Student: The target is a bacterial MIP18 family-like domain-containing protein, with this sequence: MSEAAGMPTEDQLRAAIRPIQDPEIHLGILDLGLIYGVQSEPNGTVRVRMTLTSPACPVGPLLQAQVHSALLKLPGVKEAKVELVWDPPWDPRTMATDDIKMELGLL

The starting design is an 88-residue minibinder: SDAEIYRVLAEGGSEAEFVRLLEGHFERHFSPAMMRVLREHGLQRFLGYTYEFTKEAESEREFWDMLDYSMESLREMHARELAARAAR

The predicted pose of the binder on its target:
């Protein structure tokens, strides 16, 4: 049924995002828990739902652009839609990895 | 002009020159009200990070794709700020 033949898997989408770091704290946005969802769609579109550490985060637009650029480089991707979402609010205690929580002083 | 922005990066120009040109670009494409909001939220820091991220672009097309996407994201953040202020 999928019109997504040749589209990246969710694992491949996350792998493309993994090198991207918040430039102020130098921690990966994937490990921070900022990526709420990734998916490939049949029409050559990939979609990412992501959040930021705060709504006033000045680096947010640049992080979105980096995610967008990284996904467009993947085979089969014609369009990348990187949506900022704010619900649920980001909570590193439940969303970040243990290593990241240690870096943030939450453990 | 807009053409000078990528040329400064491609020719290895200074971060200070790039930031000055990029701020001018923002002033030409964003309203004065939006520029005030951006300055309240650390515009100069944002422009510096833009230099650091876009200097890795492998082509002029990639540079403008990244910049244009980030500017559209800034417009969305501005709209969110206005909506939040109206709800107070």
């Amino acid at each position: 049924m999928s019109e997504a033949a040749g589209m990246p898997t969710e694992d491949q989408l996350r792998a493309a995002i993994r090198p991207i770091q918040d430039p102020e704290i130098h921690l990966g946005i994937l490990d921070l828990g900022l990526i709420y969802g990734v998916q490939s769609e049949p029409n050559g579109t990939v979609r990412v739902r992501m959040t930021l550490t705060s709504p006033a985060c000045p680096v947010g637009p640049l992080l979105q652009a980096q995610v967008h650029s990284a996904l467009l480089k993947l085979p089969g991707v014609k369009e990348a839609k990187v949506e900022l979402v704010w619900d649920p609010p980001w909570d590193p205690r439940t969303m970040a990895t243990d290593d990241i929580k240690m870096e943030l002083g939450l453990l | 002009s807009d053409a000078e922005i990528y040329r400064v990066l491609a020719e290895g120009g200074s971060e200070a020159e790039f930031v000055r040109l990029l701020e001018g670009h923002f002033e030409r494409h964003f309203s004065p009200a939006m520029m005030r909001v951006l300055r309240e939220h650390g515009l100069q820091r944002f422009l510096g990070y833009t230099y650091e991220f876009t200097k890795e672009a492998e082509s002029e097309r990639e540079f403008w794709d990244m910049l244009d996407y980030s500017m559209e994201s800034l417009r969305e953040m501005h709209a969110r700020e206005l909506a939040a202020r109206a709800a107070r």

How does it sit on the target?

Tutor: Mainly through its fourth and fifth helices. In helix 4, Phe46, Tyr49, Thr50 and Phe53 cover a surface that includes target Pro23, Pro58, Val59 and Leu62. Helix 5 runs along the target's helical stretch from Pro61 to Lys73. Salt bridges join binder Arg45 to target Glu24, and binder Glu62 to target Lys73. All structures and binding outcomes here are computed, not measured.

Student: Each step changes the template, meaning the best design so far. What does p.Phe46Leu do?

Tutor: It is expected to enhance affinity greatly, and this design becomes the template. Phenylalanine touches target Pro58 and Leu62, whereas leucine keeps only Pro58. Binder Leu38 and His41 now reach that proline too, and Phe53 gains target Ser69, although binder Thr50 and Ser70 lose some contact. The smaller side chain may let helix 3 settle around the proline ring.

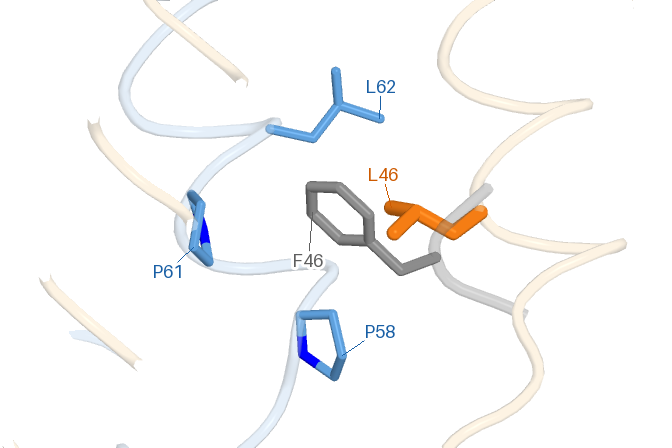
Binder change p.Phe46Leu, with the old side chain gray, the new one orange, and target Pro58, Pro61 and Leu62 blue. Each close-up shows one of several predicted models, with close polar atoms joined by dashes; the text goes by what most predictions agree on, which may be fewer bonds.

Student: What about p.His41Asn, in helix 3?

Tutor: That design is predicted to bind far worse. Histidine rests against target Pro58, which asparagine only grazes. Binder Leu38 and Leu46 also leave the proline, while Leu46 and Thr50 pick up target Leu62. The flat histidine ring may support the arrangement around Pro58 better than a small amide does.

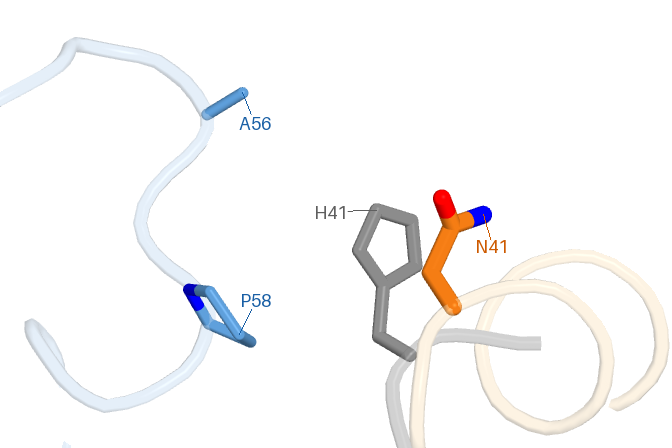
Binder change p.His41Asn beside target Ala56 and Pro58.

Student: And p.Phe53Gly, in helix 4?

Tutor: Affinity is expected to fall. In the template, the ring spreads across target Leu62, Ala65, Gln66 and Ser69, while glycine scarcely reaches Gln66. Binder Leu38 and His41 also lose target Pro58, and binder Tyr49 loses its hydrogen bond to target Glu24. Removing the broad ring probably leaves this part of the target helix poorly covered.

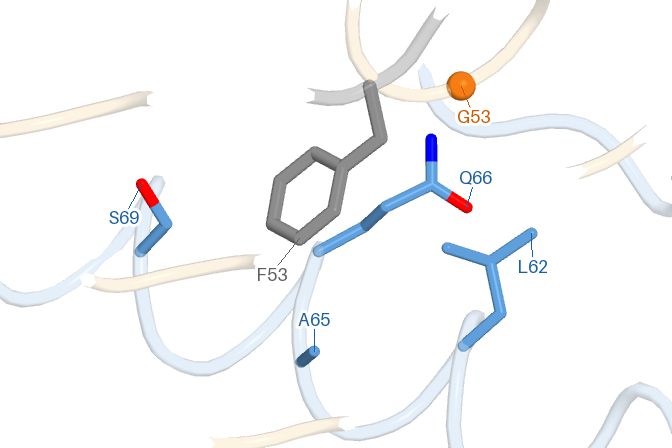
Binder change p.Phe53Gly with target Leu62, Ala65, Gln66 and Ser69.

Student: How does p.Met66Val fare in helix 5?

Tutor: It is expected to reduce affinity. Methionine lies against target Ser69, but valine only brushes that residue and Ala65. Binder Phe53 also trades target Ala65 and Ser69 for Pro23. Valine is hydrophobic too, but its short, branched side chain probably lacks the reach needed here.

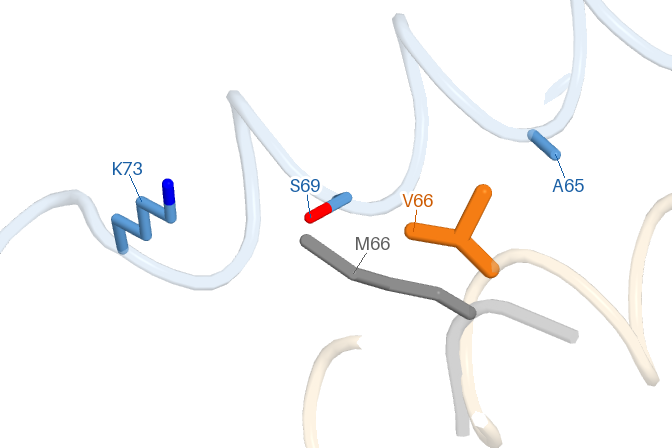
Binder change p.Met66Val near target Ala65, Ser69 and Lys73.

Student: What happens with p.Tyr69Phe, on the same helix?

Tutor: The prediction is worse binding. Both rings lie against target Gln64, Ala65 and His68, so the local contacts don't explain it. Elsewhere, binder Phe53 loses target Ser69. The hydroxyl may suit this partly polar patch, though no hydrogen bond from it is evident.

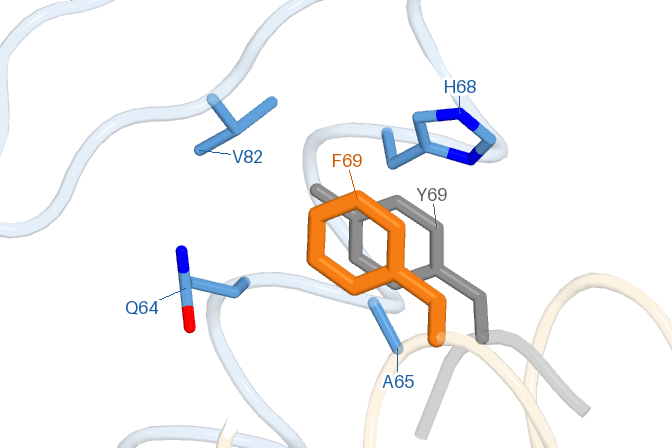
Binder change p.Tyr69Phe with target Gln64, Ala65, His68 and Val82.

Student: Back in helix 3, what does p.Leu38Met do?

Tutor: This design is also predicted to bind worse. Leucine touches target Pro58, whereas methionine finds no lasting contact, and binder His41 and Leu74 lose the proline as well. Leucine's compact branch may hold this cluster together better than a flexible chain can.

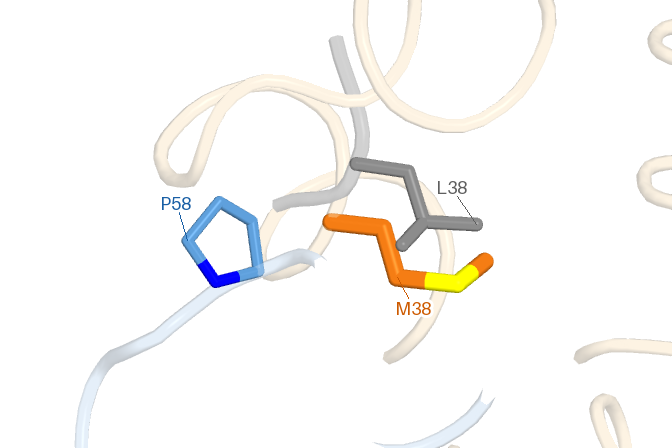
Binder change p.Leu38Met and target Pro58.

Student: And p.Ser70Leu, in helix 5?

Tutor: It is expected to enhance affinity, so it joins p.Phe46Leu in the template. Serine only skims target Pro61 and Ala65, while leucine nestles against Pro61 and Leu62. Covering that nonpolar surface apparently outweighs the loss of a hydrogen bond between binder Ser73 and target Gln64.

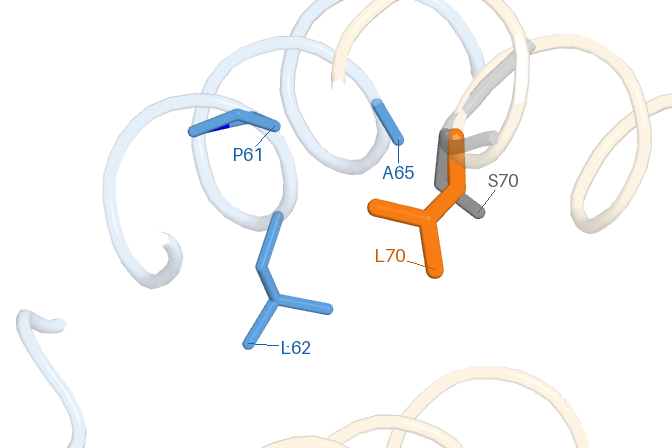
Binder change p.Ser70Leu beside target Pro61, Leu62 and Ala65.

Student: What does p.Arg45Asn, in helix 4, do to that template?

Tutor: Predicted binding stays about the same, and the template keeps arginine. The salt bridge to target Glu24 gives way to a faint touch from asparagine. The bridge may be worth little, as often happens when water competes for the charges.

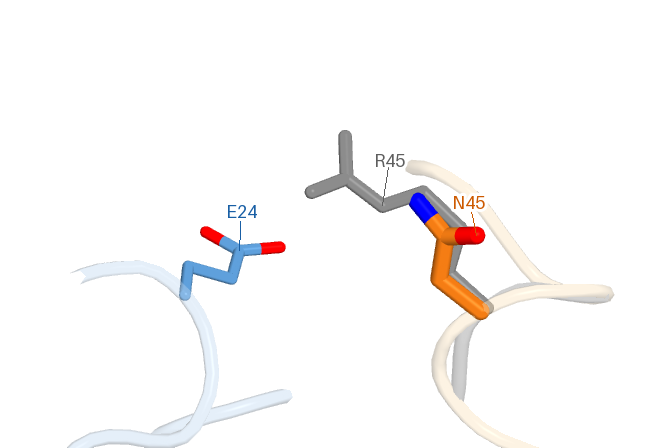
Binder change p.Arg45Asn and target Glu24.

Student: What if the charge is reversed, with p.Arg45Glu?

Tutor: Again, affinity is expected to hold steady, and the change is not kept. Glutamate loses the bridge to target Glu24 and has no stable partner. Together, these steps suggest that charge matters little at this position.

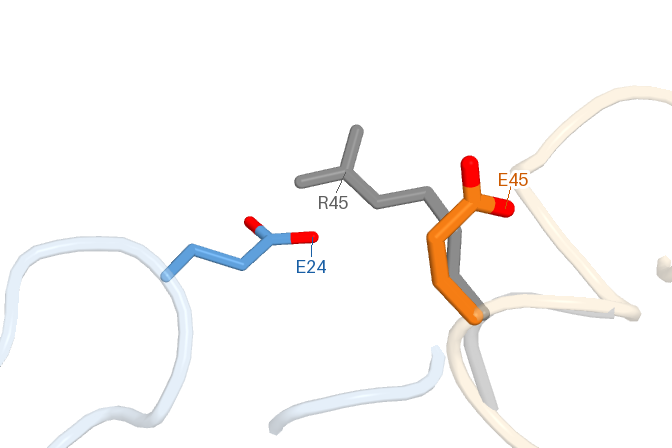
Binder change p.Arg45Glu with target Glu24.

Student: How about p.Tyr69Gln?

Tutor: That is expected to reduce affinity sharply. Glutamine keeps target Ala65 and His68 but loses Gln64. Since phenylalanine carries a smaller penalty on the earlier template, the aromatic ring probably supplies much of tyrosine's value, with the hydroxyl adding to it.

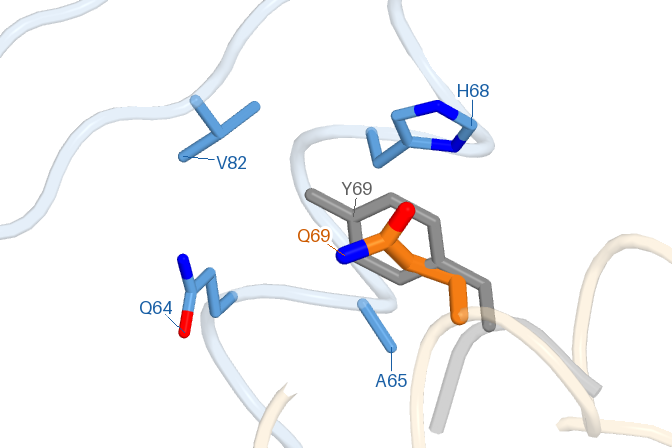
Binder change p.Tyr69Gln near target Gln64, Ala65, His68 and Val82.

Student: A turn along helix 5, what does p.Ser73Leu do?

Tutor: It makes no appreciable difference to predicted binding, so serine stays. Serine touches target Pro61, and leucine adds Gln64 and Ala65. However, binder Tyr69 loses target Gln64, and binder Met66 loses target Ser69. The gains and losses may cancel.

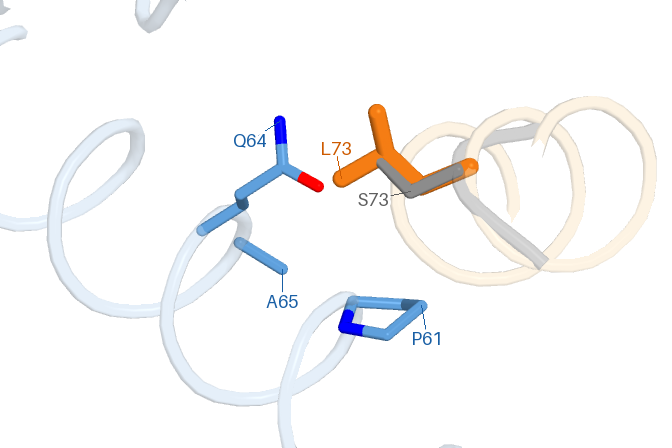
Binder change p.Ser73Leu with target Pro61, Gln64 and Ala65.

Student: And p.Glu81Asp, farther along that helix?

Tutor: The design is predicted to bind about as well as the template, which stands. Glutamate reaches Ala56 in a target loop, while the shorter aspartate makes no persistent contact. That peripheral touch seems dispensable.

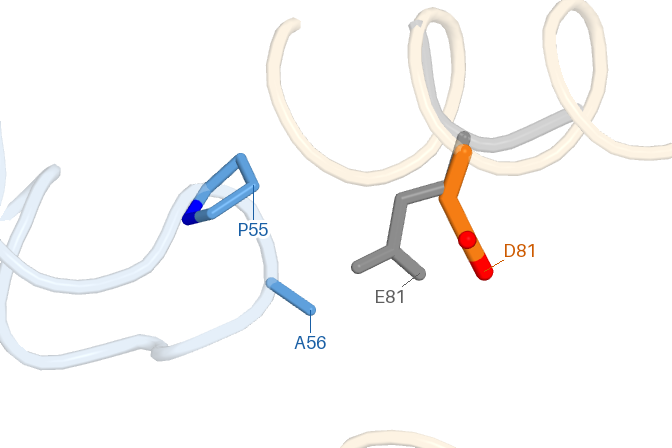
Binder change p.Glu81Asp near target Pro55 and Ala56.

Student: What comes of p.Thr50Pro, in helix 4?

Tutor: Binding is predicted to be far worse. Proline actually makes fuller contact with target Leu62 than threonine does, but binder Phe53 loses that leucine, and binder Leu38 and Leu74 lose target Pro58. Proline cannot donate a backbone hydrogen bond, so it may distort the helix and displace other interface residues.

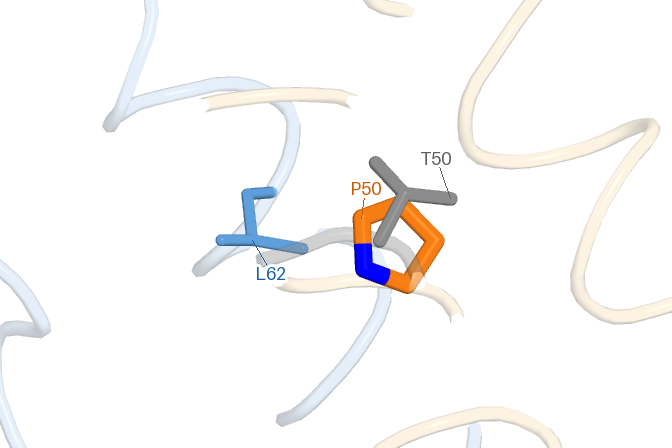
Binder change p.Thr50Pro beside target Leu62.

Student: What about p.Glu62Lys, in helix 5?

Tutor: Expected affinity is essentially unchanged, and glutamate stays. The salt bridge to target Lys73 disappears, the new lysine finds no regular partner, and binder Met66 loses target Ser69. This ion pair also appears to contribute little.

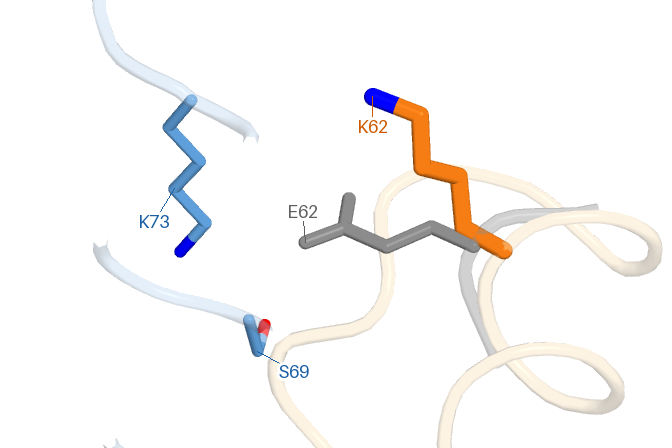
Binder change p.Glu62Lys with target Ser69 and Lys73.

Student: How does p.Phe53Leu compare with the template?

Tutor: It is predicted to bind worse. Leucine keeps target Gln66 but gives up Leu62, Ala65 and Ser69. Binder Leu46 gains target Leu62, and binder Tyr69 gains a hydrogen bond to the backbone of target Val82, apparently without making up the loss. As with glycine, the likely problem is the missing breadth of the ring.

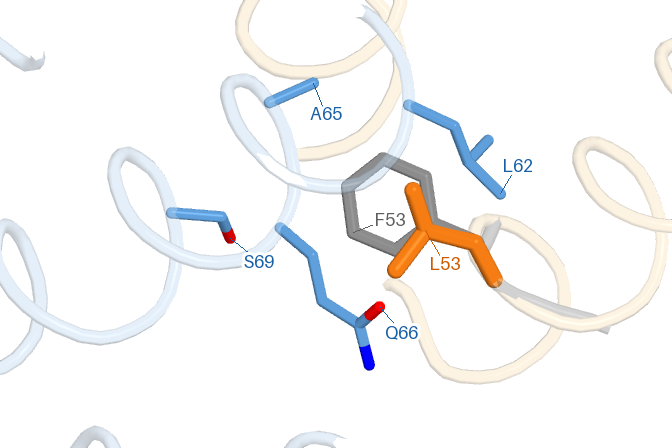
Binder change p.Phe53Leu near target Leu62, Ala65, Gln66 and Ser69.

Student: And p.Leu74Met, in helix 5?

Tutor: Predicted affinity is about level, so leucine remains. Leucine spans target Pro58 and Pro61, while methionine keeps only Pro61. Binder Leu38 and Leu46 also lose Pro58, and binder Leu70 gains target Ala65. The contacts don't readily explain why these losses are tolerated.

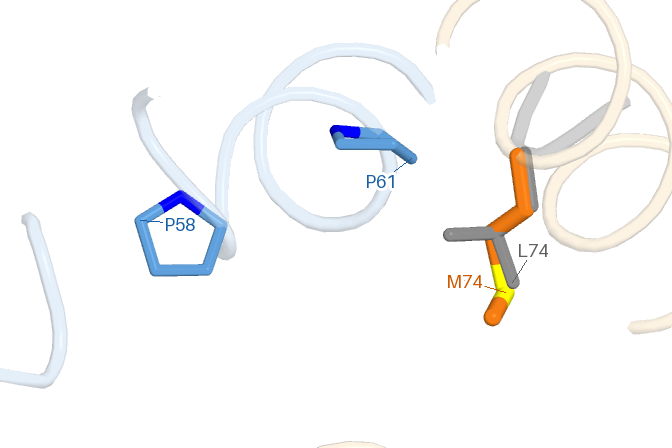
Binder change p.Leu74Met beside target Pro58 and Pro61.

Student: Which design comes out best overall?

Tutor: The one carrying p.Phe46Leu/p.Ser70Leu. It is predicted to bind far better than the start, and its interface is modelled with confidence. Its sequence is: SDAEIYRVLAEGGSEAEFVRLLEGHFERHFSPAMMRVLREHGLQRLLGYTYEFTKEAESEREFWDMLDYLMESLREMHARELAARAAR

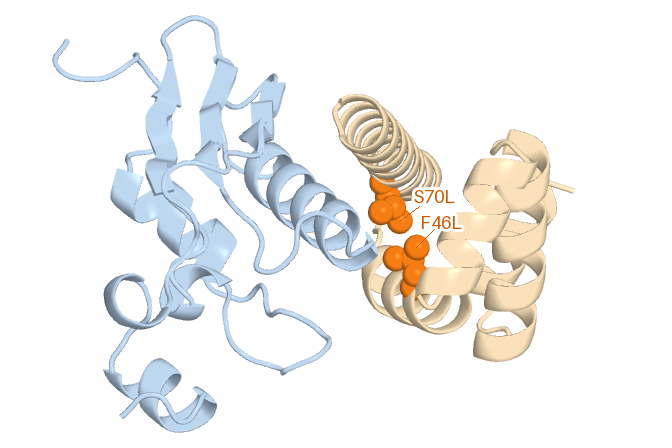
The whole final complex, with the target pale blue, the binder pale orange, and the side chains from p.Phe46Leu/p.Ser70Leu as orange spheres.

Student: So what does this target want from a binder?

Tutor: The predictions favor close, mostly nonpolar coverage of target Pro58, Pro61 and Leu62. Binder Leu38, His41 and Leu46 gather around Pro58, with leucine preferred to methionine at 38, histidine to asparagine at 41, and leucine to phenylalanine at 46. At binder position 70, leucine covers the target better than serine, while 74 accepts leucine or methionine. Binder Tyr49 and Met77 also sit in the interface, but their preferences are untested.

Farther along the target helix, from Gln64 to Ser69, the predictions favor a broad phenylalanine ring at binder position 53, the reach of methionine at 66, and tyrosine, hydroxyl included, at 69. They argue against shrinking those side chains or placing proline at position 50 in helix 4. Either salt bridge can go individually at little predicted cost, and extra bulk at binder position 73 brings no expected gain. Fit appears to matter more here than charge.